Interviewer: How does an antibody grip a largely helical surface where acidic side chains lie among exposed hydrophobic ones? That is the problem posed by this bacterial CsbD-like domain-containing protein.

Target: MNKDIFQGKWKQLKGEIKQRWADLTDDDIMGIEGKSDKLAGILQEKYGYSREQAEEEVDQFLDLYADESKEKR

Starting Fv: VH: QITLKESGPTLVKPTQTLTLTCTFSGFSLSFSGIGVSWIRQPPGKALEWLALILSNGKTYNNPSLKSRLTVTKDTSKNQVVLTMTNMDPVDTATYYCARLTKHFSFDYWGQGTLVTVSS VL: DIQMTQSPSSLSTSVGDRVTITCRASQGVFYPLAWYQQKPGKAPKLLIYEASTLQSGVASRFSGSGSGTDFTFTISSLQPEDVATYFCQQELGMPRTFGQGTKLEIK

This is the structural model for those sequences.
């Protein structure tokens, strides 16, 4: 689980999270507080994922959007 | 100039283990933000997603196939390997490897290899 | 699993005609939806991702729209080289799932 990456890039990831999971409200996004565990919990509640599914989707999302190679090129 | 190619046996007997290799060029799994996925297509049927391996080495398998699947990579050789145990005639399909993008789509695919599972 | 249901299953029409194919998801997908073209004996080719964004190098006659559960793929003016099977894919849920396809032919 990419907890350290998530916390470090929280400001940058908010927009991408809203785009990917469009049913999340601004209040849902604020409740995440930069913690991937809370994102997984909100996805379970709003999208009906099992906990395992939610955690896998969050991990996969973070691994794809934490691409530092694009930042300088 | 991005290419992927599947290689391995085309005929497998029931209960045997299938090993397929995806060899690619034009990109590397040494950089984050990309992955390689295995996807199969039974004759005349819809595509079925099998597995994904990301540049950081994490893997994700289709739950319906559970522990039958193992995906590994060799970054220096630009290769990804799928191992699928206990093959059955229903597993007969064309097997593809494809590059996963940040948009969760597959922008480059190999030509595919038909694997027939038969006595 | 999120089921993707396409309509129609096959379509036969004329060069220059407008083609419309629909894809329905069993639950909300919104943006993570792609459209692919697959010609006989070939691998799929990505045309559209995130429901409406055209992949680089893809002809502008192809377009996509929709959100939630209902998505539409359009060819504005059918060309002879567009004979293929077209299918959608959701990338929101695990496992990733594909529509069964729409076979497009020219009369």
């Amino acid at each position: 689980m990419n907890k350290d990456i998530f916390q470090g890039k929280w400001k940058q990831l908010k927009g991408e999270i809203k785009q990917r999971w469009a049913d999340l409200t601004d209040d849902d996004i604020m409740g995440i507080e930069g913690k991937s565990d809370k994102l997984a919990g909100i996805l379970q509640e709003k999208y009906g994922y099992s906990r395992e599914q939610a955690e896998e989707e969050v991990d996969q999302f973070l691994d794809l959007y934490a691409d530092e190679s694009k930042e300088k090129r | 100039q991005i290419t992927l190619k599947e290689s391995g046996p085309t005929l497998v007997k029931p209960t045997q283990t299938l090993t397929l290799t995806c060899t690619f060029s034009g990109f590397s799994l040494s950089f984050s933000g990309i992955g390689v996925s295995w996807i199969r297509q039974p004759p005349g049927k819809a595509l079925e997603w099998l597995a994904l391996i990301l540049s950081n080495g994490k893997t994700y398998n289709n739950p319906s196939l559970k522990s039958r699947l193992t995906v590994t990579k060799d970054t220096s050789k630009n290769q990804v390997v799928l191992t699928m145990t206990n093959m059955d005639p229903v597993d007969t399909a064309t097997y593809y490897c494809a590059r996963l993008t940040k948009h969760f789509s597959f922008d480059y695919w190999g030509q595919g290899t038909l694997v027939t599972v038969s006595s | 699993d999120i089921q993707m249901t396409q309509s129609p299953s096959s379509l036969s029409t004329s060069v220059g005609d407008r083609v419309t194919i629909t894809c329905r998801a069993s639950q909300g997908v919104f943006y993570p939806l792609a459209w692919y073209q697959q010609k006989p004996g070939k691998a799929p080719k990505l045309l559209i991702y995130e429901a409406s964004t055209l992949q680089s190098g893809v002809a502008s006659r192809f377009s996509g729209s929709g959100s939630g559960t209902d998505f539409t793929f359009t060819i504005s003016s059918l060309q002879p080289e567009d004979v293929a099977t077209y299918f959608c894919q959701q990338e929101l849920g695990m496992p990733r799932t594909f529509g069964q396809g729409t076979k497009l032919e020219i009369k």

Designer: All structures and outcomes here come from a structure prediction model, not measurement, and real binding may differ. Numbering is sequential along each chain, not by an antibody scheme. Binder residues are marked heavy or light; the rest are the target's. Each design is compared with the parent, the best so far.

Interviewer: What about heavy G33→K/light F30→Q?

Designer: The glycine grazes D63 and L64; the phenylalanine rests on A22 and D23. Predicted binding is about unchanged, so the parent stays. Lysine reaches D67, while glutamine keeps A22 and hydrogen-bonds to D23, without evident net benefit.

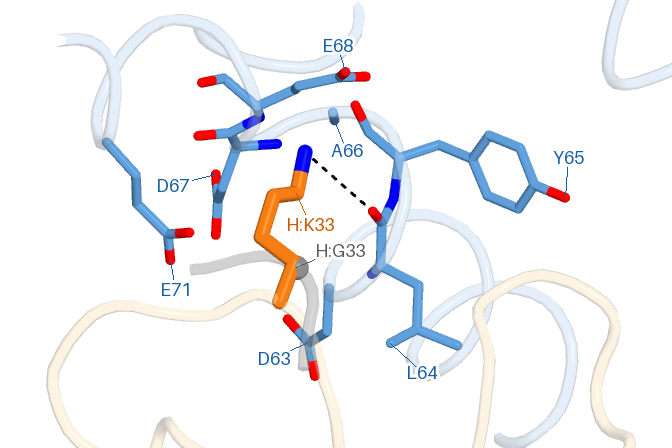
Heavy G33→K near D63, L64 and D67, with the old side chain gray, the new orange and target residues blue. Here and below, any dashes link polar atoms that lie close in one sampled model; only those that persist from model to model count as bonds in the text.

Interviewer: And heavy K102→Y/F104→D?

Designer: In CDR-H3, the lysine contacts L64 and Y65, and the phenylalanine lies against R20, Q60, F61 and L64. This is a poorer predicted binder. Its pose is uncertain, but a carboxylate probably suits that partly hydrophobic patch badly.

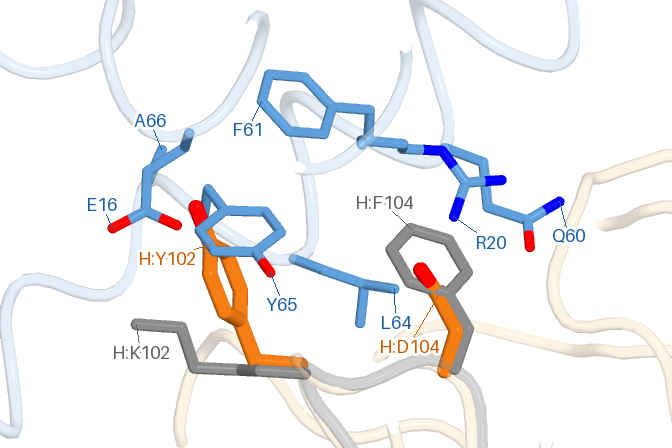
Heavy K102→Y/F104→D laid onto the parent's pose, near R20, F61, L64 and Y65.

Interviewer: What of heavy L100→Y/F104→T?

Designer: Both original side chains touch L64. The pair is predicted to impair binding. No reliable pose emerges; losing the phenylalanine ring again is a plausible cause, though tyrosine may contribute.

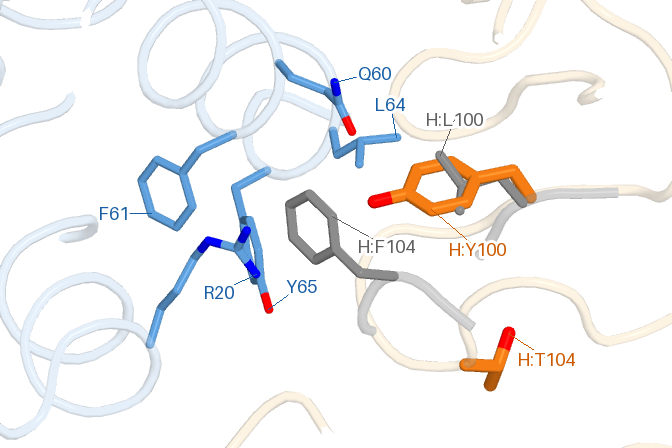
Heavy L100→Y/F104→T laid onto the parent's pose, near R20, F61 and L64.

Interviewer: How about light E91→D/R96→Q?

Designer: In CDR-L3, the glutamate's backbone hydrogen-bonds to R20. The arginine, despite lying near positive R20, forms a salt bridge with E57 and a hydrogen bond with Q60. Predicted binding is weaker. The new contacts are uncertain, but neutral glutamine cannot keep that bridge.

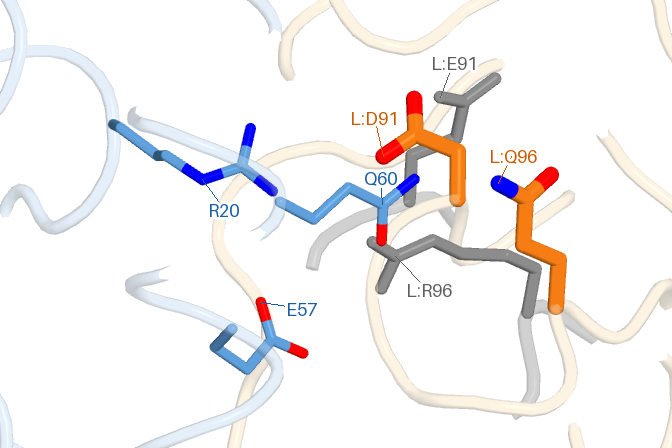
Light E91→D/R96→Q with R20, E57 and Q60.

Interviewer: And light Y31→R alone?

Designer: This CDR-L1 tyrosine leans on Q19 and A22. The mutation is predicted to be harmless, but is not kept. Arginine retains only Q19, suggesting the ring is dispensable.

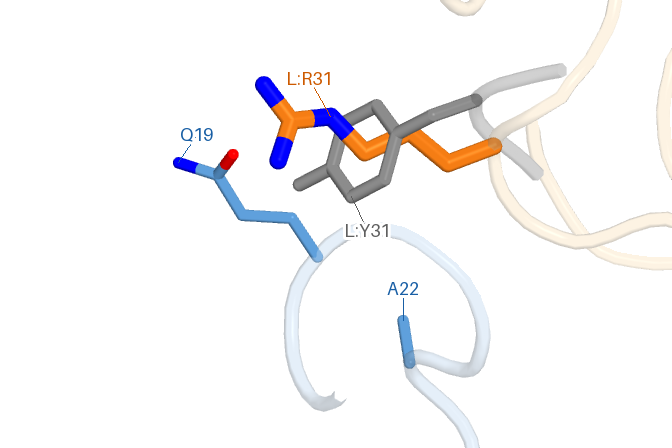
Light Y31→R beside Q19 and A22.

Interviewer: What does heavy K58→N do?

Designer: This CDR-H2 lysine forms a salt bridge with D63. Predicted binding stays level, and the parent stands. Asparagine hydrogen-bonds to D63, while heavy K66 gains a bridge to E52, perhaps compensating.

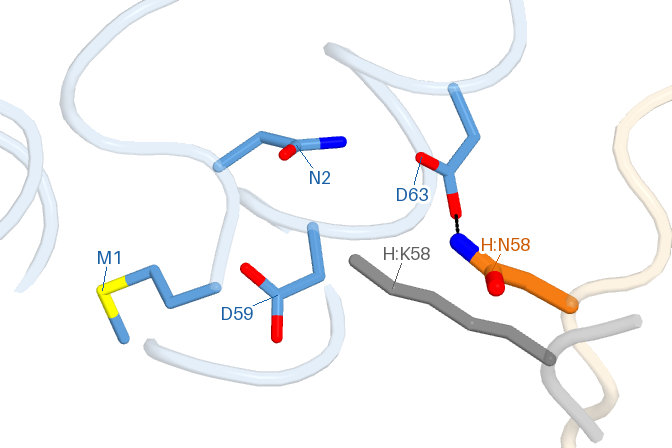
Heavy K58→N near D59 and D63.

Interviewer: And light G93→L?

Designer: The glycine hardly reaches Y49 and E57. Leucine is predicted to improve binding and joins the parent. It fits against Y49, Q53 and E57, probably filling vacant space, which seems to outweigh losing light L92's backbone hydrogen bond to Y49.

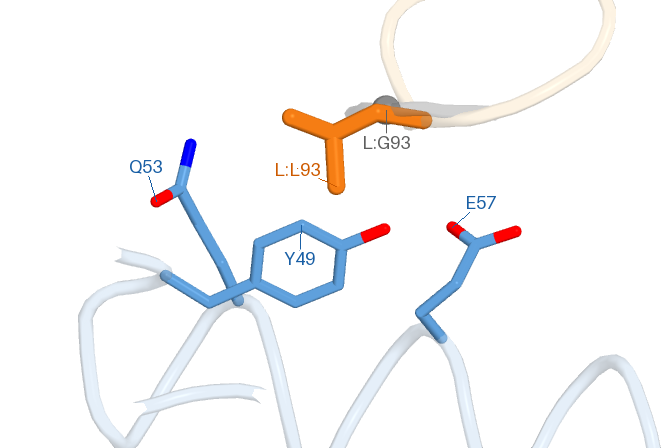
Light G93→L with Y49, Q53 and E57.

Interviewer: What happens with heavy Y60→E/light R96→K?

Designer: Both original residues contact Q60, and the arginine pairs with E57. Predicted binding is much weaker, with no dependable pose. Glutamate may be repelled by the acidic helix, and lysine may not reproduce arginine's hydrogen bonding.

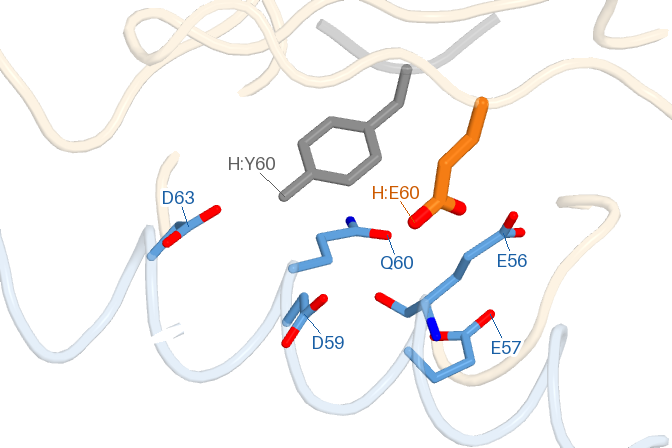
Heavy Y60→E near E56, D59 and Q60.

Interviewer: And heavy I34→A/Y60→R?

Designer: The isoleucine brushes L64; the tyrosine covers Q60. This is expected to be a weaker binder. Arginine bridges to E56 and D59, but alanine makes no steady contact, and heavy L52 leaves Q60. Added charge pairs apparently cannot replace the lost packing.

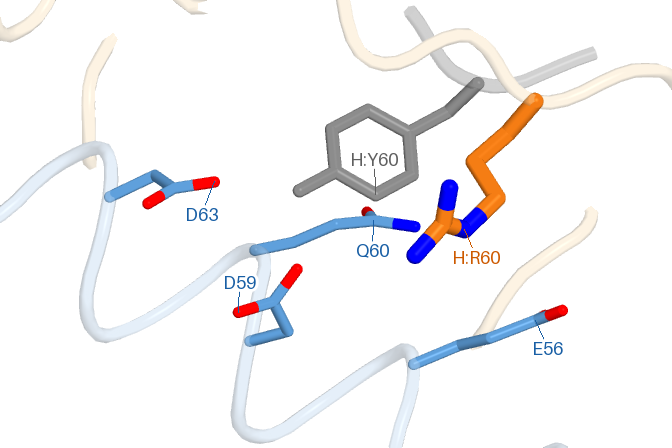
Heavy Y60→R near E56, D59 and Q60.

Interviewer: How does heavy G33→R/light E50→M fare?

Designer: The glycine skims D63 and L64, and the CDR-L2 glutamate hydrogen-bonds to Q19. Together the mutations are predicted to be harmful. Arginine makes only glancing contacts and methionine simply rests on Q19, so a hydrogen bond may be lost for little return.

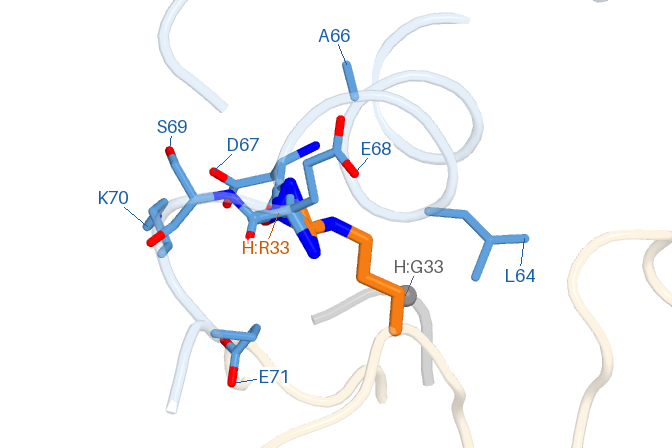
Heavy G33→R near L64, A66, E68 and E71.

Interviewer: What about light L92→M/L93→W?

Designer: The first leucine touches Y47 and bonds through its backbone to R20; the second contacts Y49, Q53 and E57. The result is a poorer predicted binder. Methionine adds contacts with W21 and Y49, but tryptophan misses E57 and light P32 leaves R20. The indole may be too bulky.

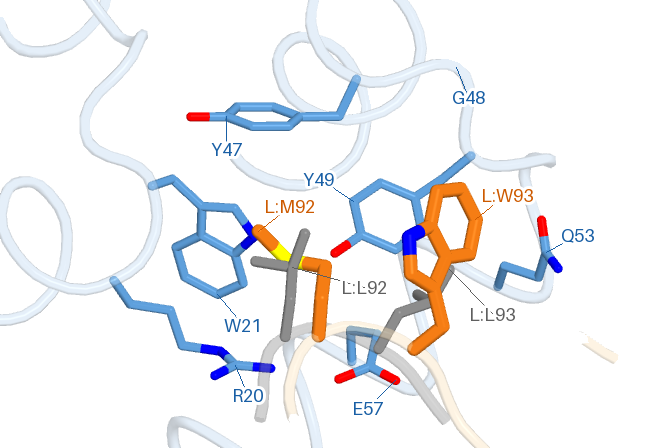
Light L92→M/L93→W with W21, Y47, Y49 and E57.

Interviewer: And heavy I34→V/light F30→H?

Designer: The isoleucine grazes L64, and in this parent the phenylalanine meets D23 and Y47. Predicted binding is stronger, and both mutations carry forward. Valine still only brushes L64, while histidine contacts A22 and hydrogen-bonds to D23. A polar ring may suit this spot, but glutamine's similar bond brings no clear gain, and valine could contribute.

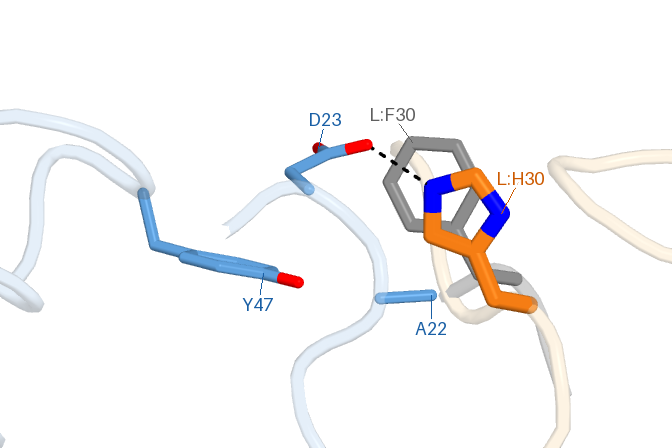
Light F30→H with A22, D23 and Y47.

Interviewer: What comes of heavy L100→I/light E91→G?

Designer: The leucine touches L64; the glutamate holds R20 through its backbone. The pair is predicted to be helpful and enters the parent. Both contacts persist, heavy G33 gains a backbone hydrogen bond with D63, and heavy L54 reaches Q60, although heavy N56 and K58 lose polar links to D63. The loops may settle differently, with neither mutation separately creditable.

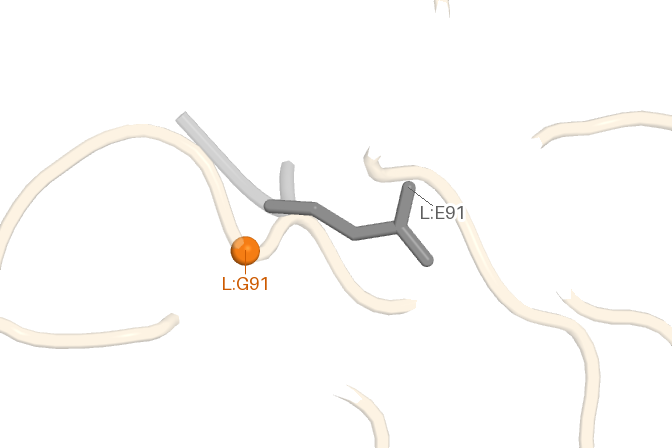
Light E91→G, with no target residue close enough to draw.

Interviewer: And heavy F104→Y/light L92→R?

Designer: The phenylalanine contacts R20, Q60, F61 and L64; the leucine lies against R20 and bonds to it through its backbone. This is expected to be a far weaker binder. Tyrosine loses F61, and arginine leaves R20 for Y47. The hydroxyl may fit poorly, or R20 may repel the added positive charge.

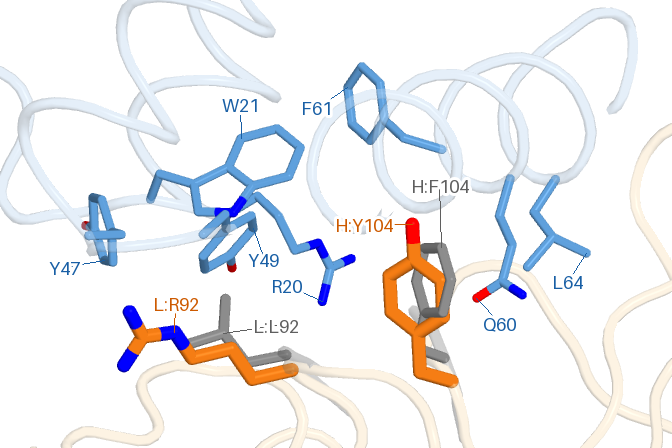
Heavy F104→Y/light L92→R with R20, Y47, F61 and L64.

Interviewer: What of heavy G33→Y/light P32→D?

Designer: The glycine bonds backbone to backbone with D63; the proline just reaches R20. The pair is predicted to impair binding greatly. Tyrosine meets L64 and Y65, and aspartate bridges to R20, but the pose shifts and heavy L52 and L54 leave Q60. That displacement probably costs more than the new contacts supply.

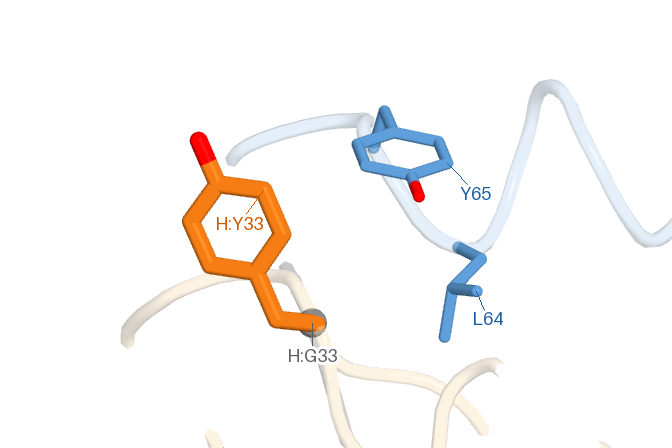
Heavy G33→Y near L64 and Y65, with the parent laid onto the new pose.

Interviewer: And heavy K102→L/light R96→S?

Designer: The lysine contacts L64 and Y65; the arginine holds E57 and Q60. Predicted binding is weaker. Leucine preserves the lysine's contacts, whereas serine makes no steady one, pointing to the missing arginine as the likelier cause.

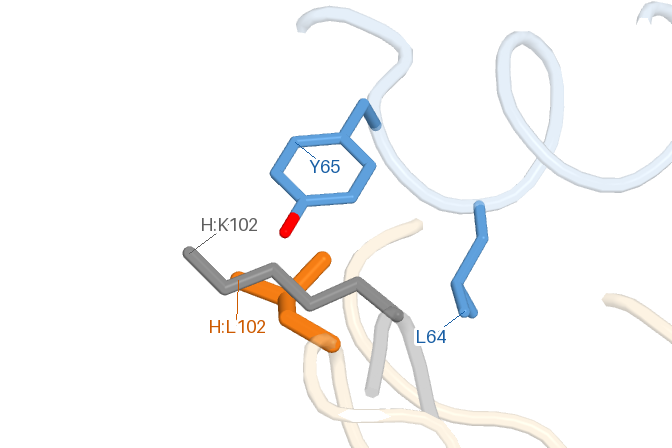
Heavy K102→L beside L64 and Y65.

Interviewer: Which design is best overall?

Designer: The one carrying heavy I34→V/L100→I and light F30→H/E91→G/G93→L. It is a far better predicted binder than the start, with a confidently modelled interface.

Its sequence: VH: QITLKESGPTLVKPTQTLTLTCTFSGFSLSFSGVGVSWIRQPPGKALEWLALILSNGKTYNNPSLKSRLTVTKDTSKNQVVLTMTNMDPVDTATYYCARITKHFSFDYWGQGTLVTVSS VL: DIQMTQSPSSLSTSVGDRVTITCRASQGVHYPLAWYQQKPGKAPKLLIYEASTLQSGVASRFSGSGSGTDFTFTISSLQPEDVATYFCQQGLLMPRTFGQGTKLEIK

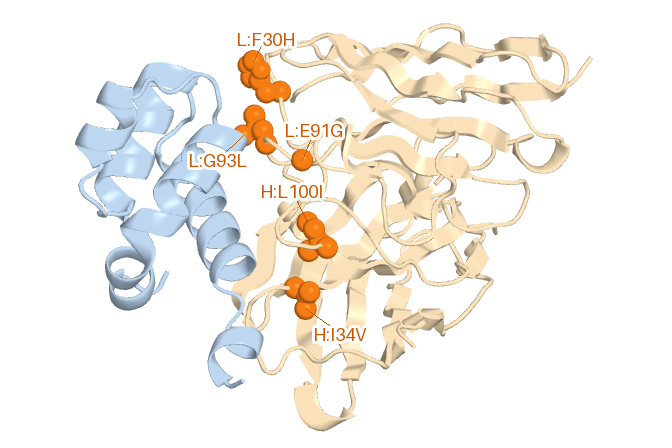
The final complex, target pale blue and binder pale orange, with side chains that differ from the start as orange spheres.

Interviewer: So what does this target want?

Designer: The predictions favor phenylalanine at heavy 104 against F61 and L64, tyrosine at heavy 60 over Q60, and arginine at light 96 holding E57 and Q60, though each is replaced only alongside another mutation. The clearest single lesson is leucine at light 93, against Y49 and E57. The favored design also has histidine at light 30 bonding to D23, an aliphatic side chain at heavy 100 on L64, and backbone hydrogen bonds from light 91 and 92 to R20.

The predictions argue against polar replacements for heavy F104 and suggest caution with bulky aromatics at heavy 33 and light 93. Even on this acidic target, they do not favor new salt bridges that come at the expense of packing around Q60.